# Nanobody swaps against a bacterial HTH arsR-type domain-containing protein

Target: MSTPQPEEIQQVTQMFKMLSDPTRLKILLSLQEGERNVTSIAGEVHMEQSAVSHQLKLLKDNRIIKSERQGKTILYSLDDKHVVDILQKTFEHIHHR

Starting nanobody (numbered sequentially): QVQLVESGGGLVQAGGSLRLSCAASGYNFSGGIAGWFRQAPGKEREGVAAMNMILESTLYADSVKGRFTISRDKGKNTVYLQMDSLKPEDTATYYCAARKVFTRTREYQHWGQGTQVTVSS

The two are predicted to dock like this:
């Protein structure tokens, strides 16, 4: 099929909506260094844990990030390499042009 | 093209202080991550401090936490390492390094030539 289906347009739109929030972008910047628990992310982005937790759930529900239980701690990490590539290109664009 | 130039090293007595500077040309620190590394003779190079310039977050090696402070001057495109309460164990060549965010590896791509710090007892 040469024309995107309505569902595909909605999926792409939802992906960009997830990326268009300053708080979520800061969380993704924290996670590009490796796995983090909520306490570490909150410290690195200078935010309250509850606010970060809420945004982590949104990112996870949209499969931008993933989580894994390690003992009594939940570790978050980037899940979608194509989204990471988009972010890389976007940050390169605003700093090279 | 990209040049990172460290300065501010020297000889200092234990308990003393030094401030290292790293000036960049052909590269803007504001969009990436800067780090300070050190290497003593016969030892592996180790990370000392790092700063994510977008988040303004910092990270320190346990051995220097509380004594060293990484900072920056946006206007001068310069990154600093303030080193207080210096110990003989801090003797090393100190390197400034930089990398971009969201790269496929977390390896630093740009390195300075290093500046020597010697702490005498």
């Amino acid at each position: 099929m040469s024309t995107p289906q309505p569902e595909e347009i909605q999926q792409v739109t939802q992906m960009f909506k997830m990326l268009s929030d300053p708080t979520r972008l800061k969380i993704l910047l924290s996670l590009q260094e490796g796995e983090r628990n909520v306490t570490s992310i909150a410290g690195e982005v200078h935010m309250e844990q509850s606010a970060v937790s809420h945004q982590l759930k949104l990112l996870k529900d949209n499969r931008i990030i993933k989580s894994e239980r390690q003992g009594k701690t939940i570790l978050y990490s980037l899940d979608d390499k194509h989204v990471v590539d988009i972010l890389q290109k976007t940050f390169e664009h605003i700093h090279h042009r | 093209q990209v040049q990172l130039v460290e300065s501010g090293g020297g000889l200092v007595q234990a308990g003393g202080s030094l401030r290292l500077s790293c000036a960049a040309s052909g590269y803007n620190f504001s969009g990436g991550i800067a780090g300070w590394f050190r290497q003593a003779p016969g030892k592996e190079r180790e990370g000392v401090a790092a700063m994510n310039m977008i988040l303004e977050s910092t990270l320190y090696a346990d051995s220097v936490k509380g004594r060293f402070t990484i900072s920056r001057d946006k206007g001068k495109n310069t990154v600093y390492l303030q080193m207080d309460s210096l110990k003989p164990e801090d003797t090393a060549t100190y390197y400034c390094a930089a990398r971009k965010v969201f790269t496929r590896t977390r390896e630093y791509q740009h390195w300075g030539q290093g500046t020597q710090v010697t702490v005498s007892s």

All structures and binding effects here were computed, and none was measured.

## Tryptophan in place of Phe102

This mutant was expected to be a weaker binder than the starting design, the first baseline. In CDR3, Phe102 lay against target Leu28, Leu29, Gln32, Val84, Leu87, Gln88 and Phe91, and made a backbone hydrogen bond to Gln32. Tryptophan lost that bond and the Val84 contact, while binder Ile54 left Phe91. The larger ring probably fitted this mostly hydrophobic pocket less well.

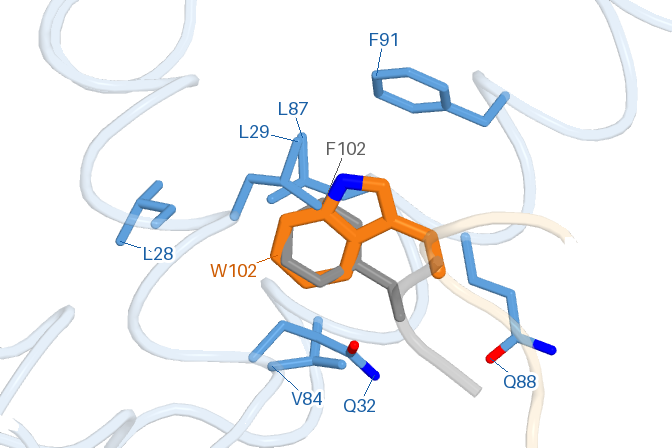
Tryptophan (orange) in place of Phe102 (gray), with target residues in blue, including Leu29, Val84 and Phe91. Here and below, any dashes link polar atoms that lie close in one sampled model; the text counts only contacts that most of the models share.

## Serine in place of Arg106

The prediction was a weaker binder. Arg106, in CDR3, had rested on target Glu33 and hydrogen-bonded to its backbone. Serine held no lasting contact, presumably being too short to reach that loop.

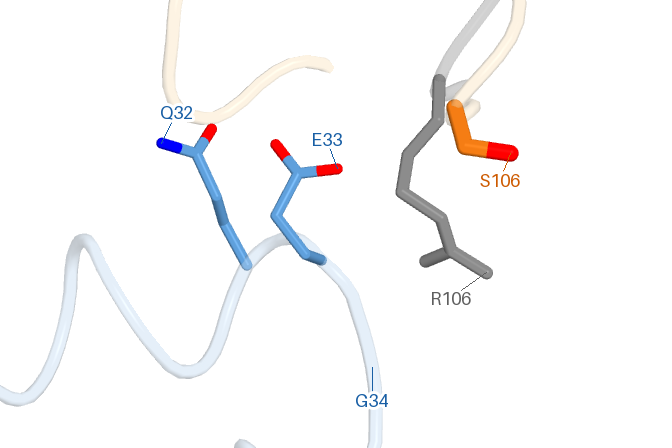
Serine in place of Arg106, with target Gln32, Glu33 and Gly34.

## Proline in place of Arg104

Predicted binding was about unchanged, and the baseline stayed. CDR3 lost its salt bridge to target Asp85, and proline only grazed Gln88. That charge pair apparently contributed little.

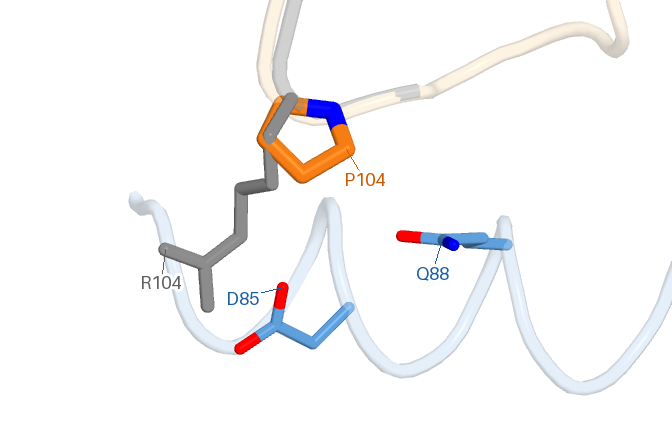
Proline in place of Arg104, with target Asp85 and Gln88.

## Lysine in place of Val101, proline in place of Thr103

This CDR3 mutant was expected to be a far weaker binder, and it could not be placed reliably on the target. Val101 had sat against target Leu29, Gln32 and Phe91, while Thr103 merely brushed Gln88. A charge on that greasy patch or a stiffened loop could have been responsible.

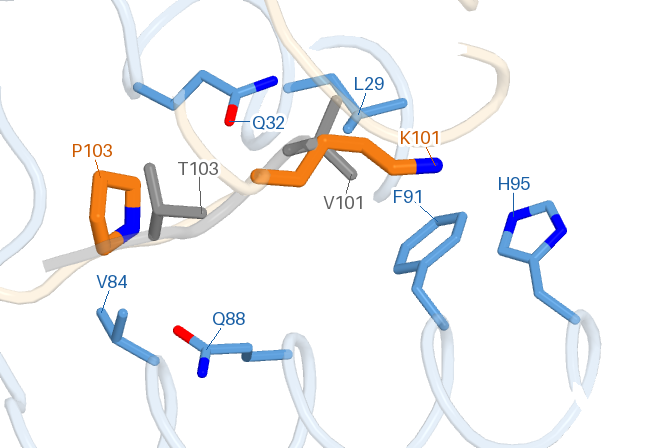
Lysine in place of Val101 and proline in place of Thr103, with target Leu29, Gln88 and Phe91.

## Proline in place of Phe102

A weaker binder was expected. Proline lost target Leu28, Val84, Gln88 and the hydrogen bond to Gln32. Binder Val101 also left Leu29 and Phe91, and Ile54 left Phe91. Binder Thr103 gained a backbone bond to Gln32 and Ile33 settled against target Glu33, but these apparently could not offset an underfilled pocket.

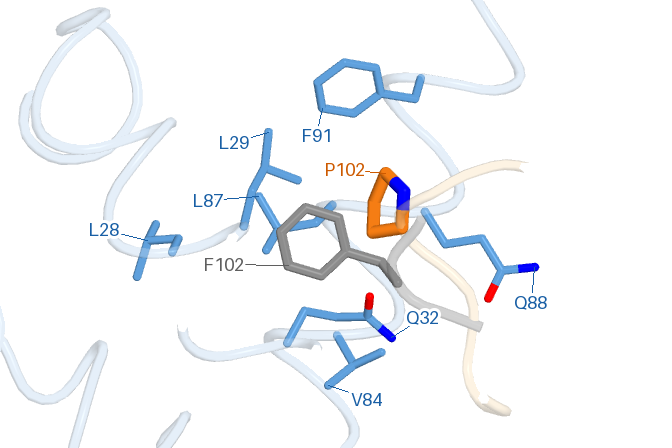
Proline in place of Phe102, with target Leu28, Val84 and Phe91.

## Asparagine in place of Arg99

The swap was expected to give a far weaker binder. Arg99, in CDR3, had formed a salt bridge with target Glu33, which short, neutral asparagine could not reproduce. No dependable complex emerged, suggesting that this charge pair helped anchor the nanobody.

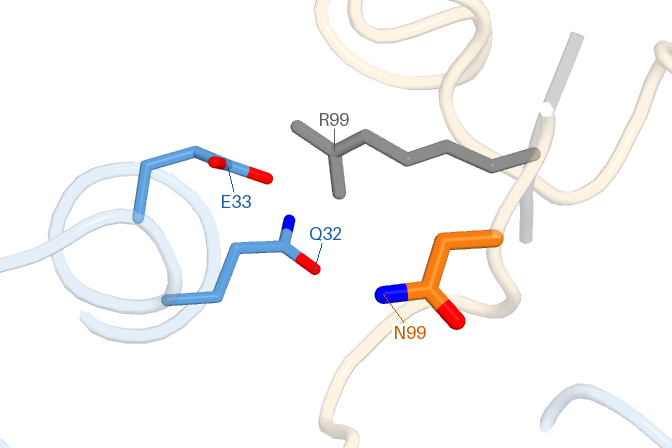
Asparagine in place of Arg99, with target Gln32 and Glu33.

## Phenylalanine in place of both Ile33 and Leu55

Computation pointed to a far weaker binder, with no convincing docked position. Ile33, in CDR1, had only skimmed target Gln32 and Glu33, whereas Leu55, in CDR2, nestled against target Lys26, Leu29 and Ser30. Either ring might have crowded the interface.

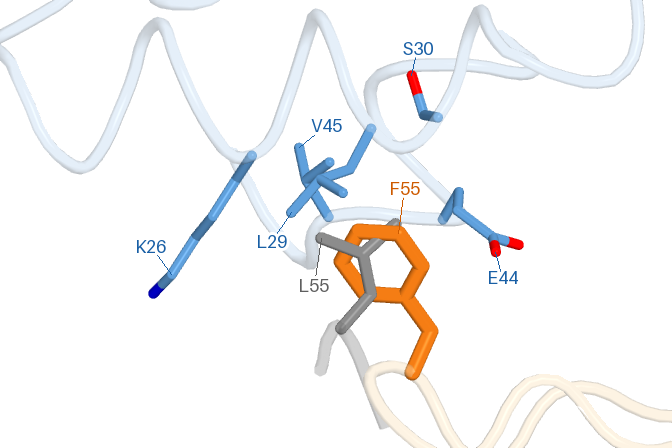
Phenylalanine in place of Leu55, with target Lys26, Leu29 and Ser30.

## Phenylalanine in place of Leu55

Alone, this swap was also expected to make a far weaker binder, again without a reliable placement. It was therefore sufficient for a loss like the preceding one. The helix surface at target Lys26, Leu29 and Ser30 seemed to accommodate branched leucine better than a broad, rigid ring.

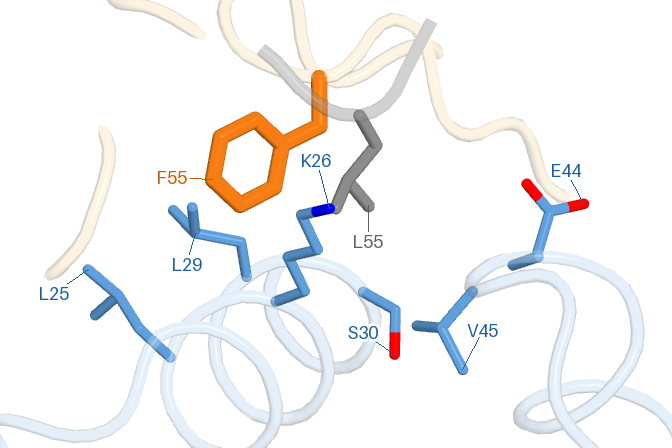
Phenylalanine in place of Leu55, with target Leu25, Lys26, Leu29 and Ser30.

## Alanine in place of Phe102

The alanine mutant was expected to be a weaker binder. Of the pocket's residues it reached only target Phe91, and binder Ile54 lost Leu29. A methyl group likely left most of the space empty.

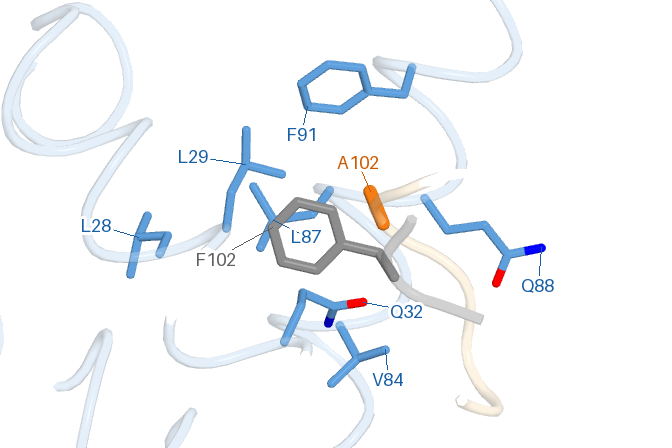
Alanine in place of Phe102, with target Leu29, Leu87 and Phe91.

## Tyrosine in place of Ala50

This mutant was expected to be a stronger binder and became the baseline. Ala50, in CDR2, had made no stable contact, but tyrosine reached target Glu33. Binder Asn52 and Arg99 also gained hydrogen bonds to the backbones of target Leu29 and Gln32, respectively. The ring may have filled a gap and steadied its neighbours.

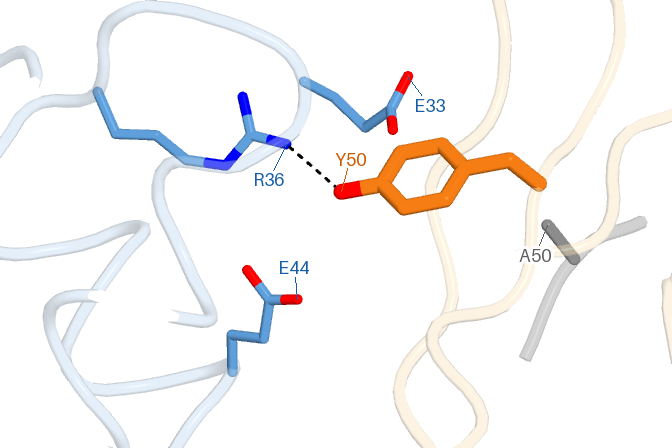
Tyrosine in place of Ala50, with target Glu33, Arg36 and Glu44.

## Glycine in place of Ser57

The result was predicted to be a weaker binder. Ser57, in CDR2, had touched and hydrogen-bonded to target Glu44, which glycine scarcely met. Binder Leu59 gained contact with Glu33, but losing a hydroxyl suited to the carboxylate probably mattered more, as might the added flexibility.

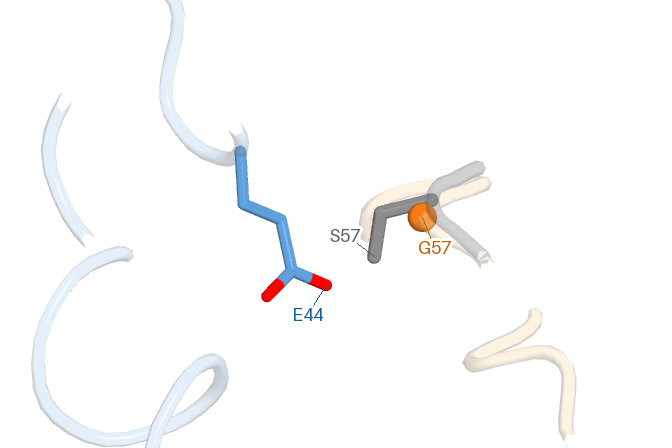
Glycine in place of Ser57, with target Glu44.

## Arginine in place of Ile54, aspartate in place of Thr103

Together, these swaps were expected to yield a far weaker binder. In CDR2, arginine kept isoleucine's contacts with target Leu29 and Phe91, and residue 103 remained marginal near Gln88. Binder Arg106 lost its packing on Glu33, while Leu59 gained contact there and Lys100 paired with target Glu92. These shifts did not explain so large a drop. Charge beside hydrophobic surface was a possible cause, but neither swap was tested alone.

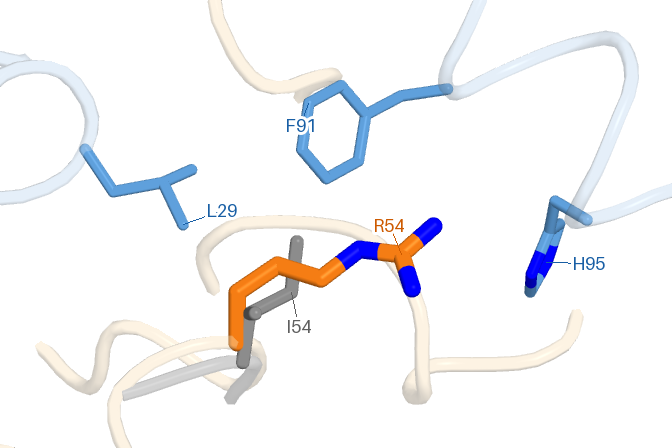
Arginine in place of Ile54, with target Leu29, Phe91 and His95.

## Tyrosine in place of Arg104

A weaker binder was the prediction here. In this baseline Arg104 leaned on target Lys81, and tyrosine did the same, so the contacts left the decline unexplained.

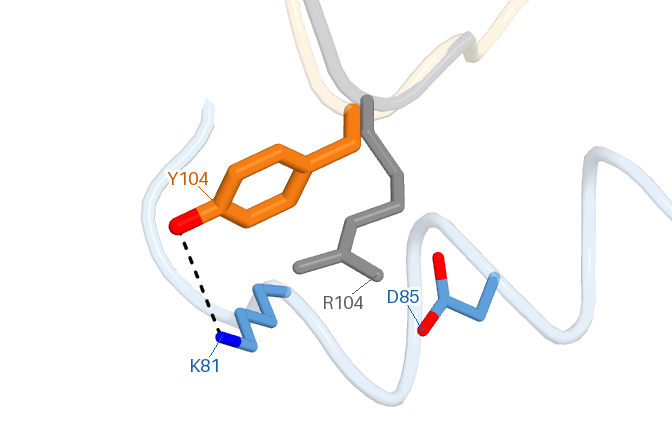
Tyrosine in place of Arg104, with target Lys81 and Asp85.

## Leucine in place of Phe102

Leucine was expected to make a weaker binder too. It kept the backbone bond to target Gln32 but no longer packed against that residue, Leu28 or Leu78. Binder Ile33 also left Gln32, and the Asn52 and Arg99 hydrogen bonds to the target backbone disappeared, although Lys100 paired with Glu92. Across all four replacements, phenylalanine's size and shape seemed to matter beyond hydrophobicity.

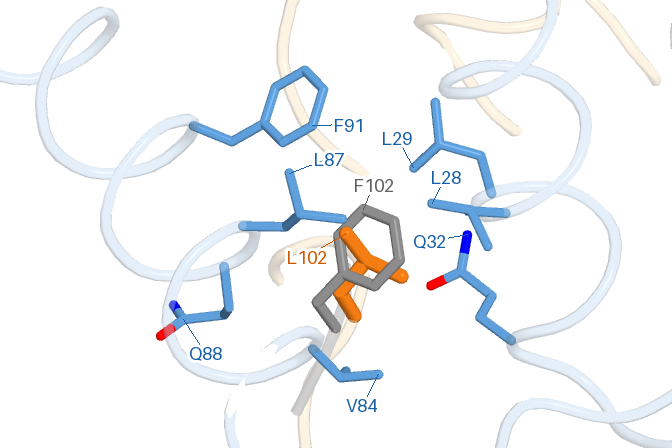
Leucine in place of Phe102, with target Leu28, Gln32 and Phe91.

## Phenylalanine in place of Leu55, with Tyr50 present

The mutant was again expected to be a far weaker binder. Leu55 now touched target Glu44 as well as Lys26, Leu29 and Ser30, while phenylalanine gave no trustworthy complex. Tyr50 had apparently made no room for it.

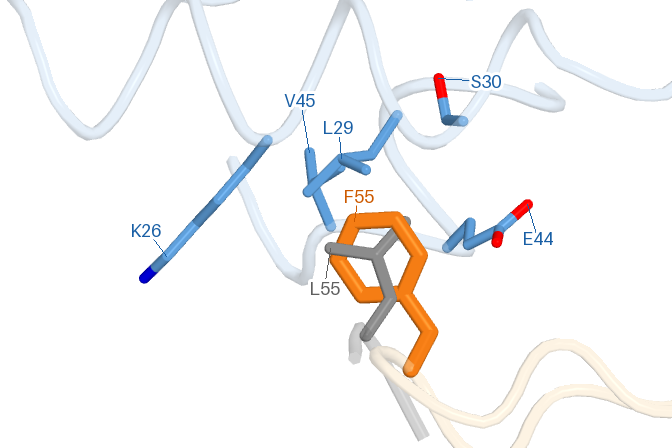
Phenylalanine in place of Leu55, with target Lys26, Ser30 and Glu44.

## Tyrosine in place of Ile54

This swap was expected to produce a stronger binder and was carried forward. Tyrosine touched the same target residues as isoleucine, Leu29 and Phe91, so no new partner explained the gain. Its flat ring may have covered them more fully.

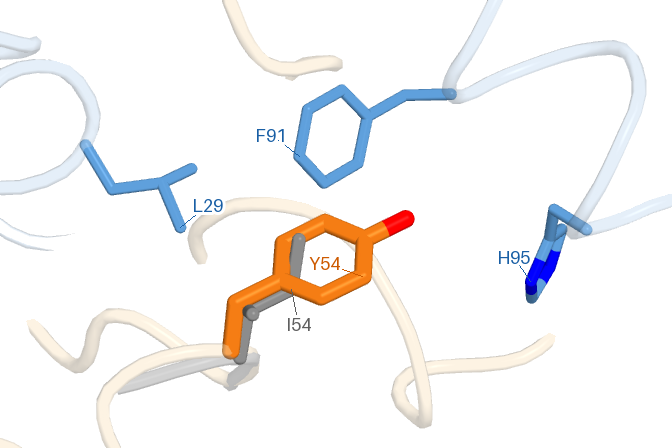
Tyrosine in place of Ile54, with target Leu29, Phe91 and His95.

## Threonine in place of Asn28, tyrosine in place of Arg106

The pair was expected to make a stronger binder, and both swaps joined the baseline. In CDR1, threonine gave up a faint contact with target His95. Tyr106 lay along target Gln32, Glu33 and Gly34 as arginine had, while binder Leu59 gained Glu44 and Tyr108 gained Glu33. Given the earlier serine result, position 106 seemed to need bulk more than charge, though neither swap could be credited separately.

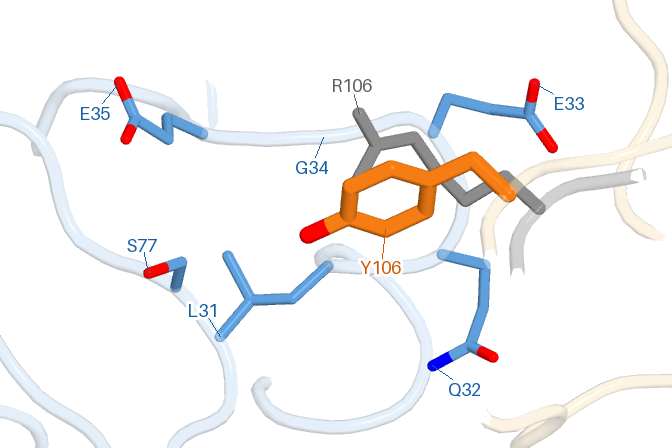
Tyrosine in place of Arg106, with target Gln32, Glu33 and Gly34.

## Leucine in place of Ile33, glycine in place of Tyr54

This mutant was expected to be a weaker binder. Leucine preserved the contacts with target Gln32 and Glu33, but glycine lost Phe91 and hardly reached Leu29. Binder Arg99 lost its salt bridge, and Leu59 left target Arg36 and Glu44. New hydrogen bonds from binder Gly31 to Gln32, and from Asn52 to Gln32 and Glu33, apparently did not compensate. Removing the ring was a plausible cause, but it was not tested alone.

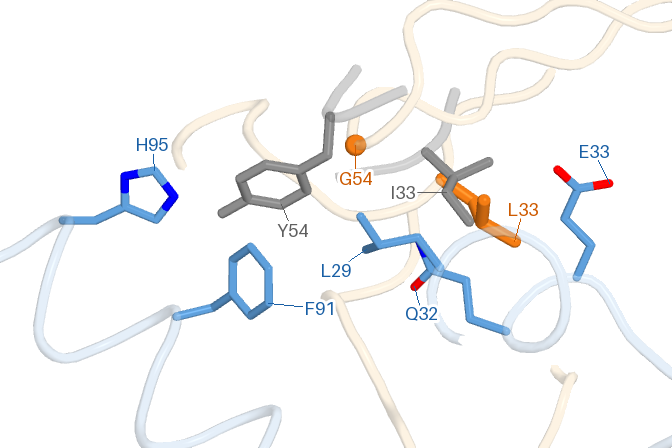
Leucine in place of Ile33 and glycine in place of Tyr54, with target Leu29, Gln32, Glu33 and Phe91.

## What the predictions favored

The best design carried Thr28, Tyr50, Tyr54 and Tyr106. It had a confidently modelled interface and was expected to be a far stronger binder than the starting nanobody.

Final sequence: QVQLVESGGGLVQAGGSLRLSCAASGYTFSGGIAGWFRQAPGKEREGVAYMNMYLESTLYADSVKGRFTISRDKGKNTVYLQMDSLKPEDTATYYCAARKVFTRTYEYQHWGQGTQVTVSS

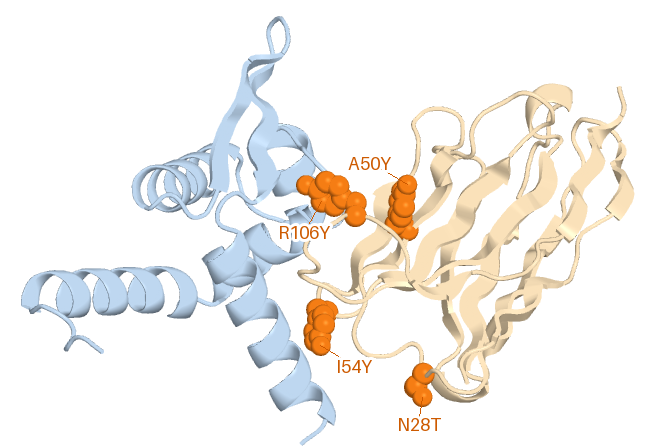
The final complex, with the target pale blue, the binder pale orange and the changed side chains as orange spheres.

On the target's hydrophobic face around Leu29 and Phe91, the predictions favored phenylalanine at binder position 102, flanked by Val101 and Tyr54, with leucine at 55. Around target Gln32 and Glu33, they favored a positive arginine at 99, tyrosine at 50 and a large side chain at 106. Target Glu44 suited the hydroxyl of Ser57, whereas the salt bridge from binder Arg104 appeared dispensable.

They disfavored every replacement tried for Phe102, phenylalanine at 55, tyrosine at 104, and shorter side chains at 57, 99 or 106. Charges at 54 or 101 and glycine at 54 also looked unfavorable, though those appeared only in double mutants.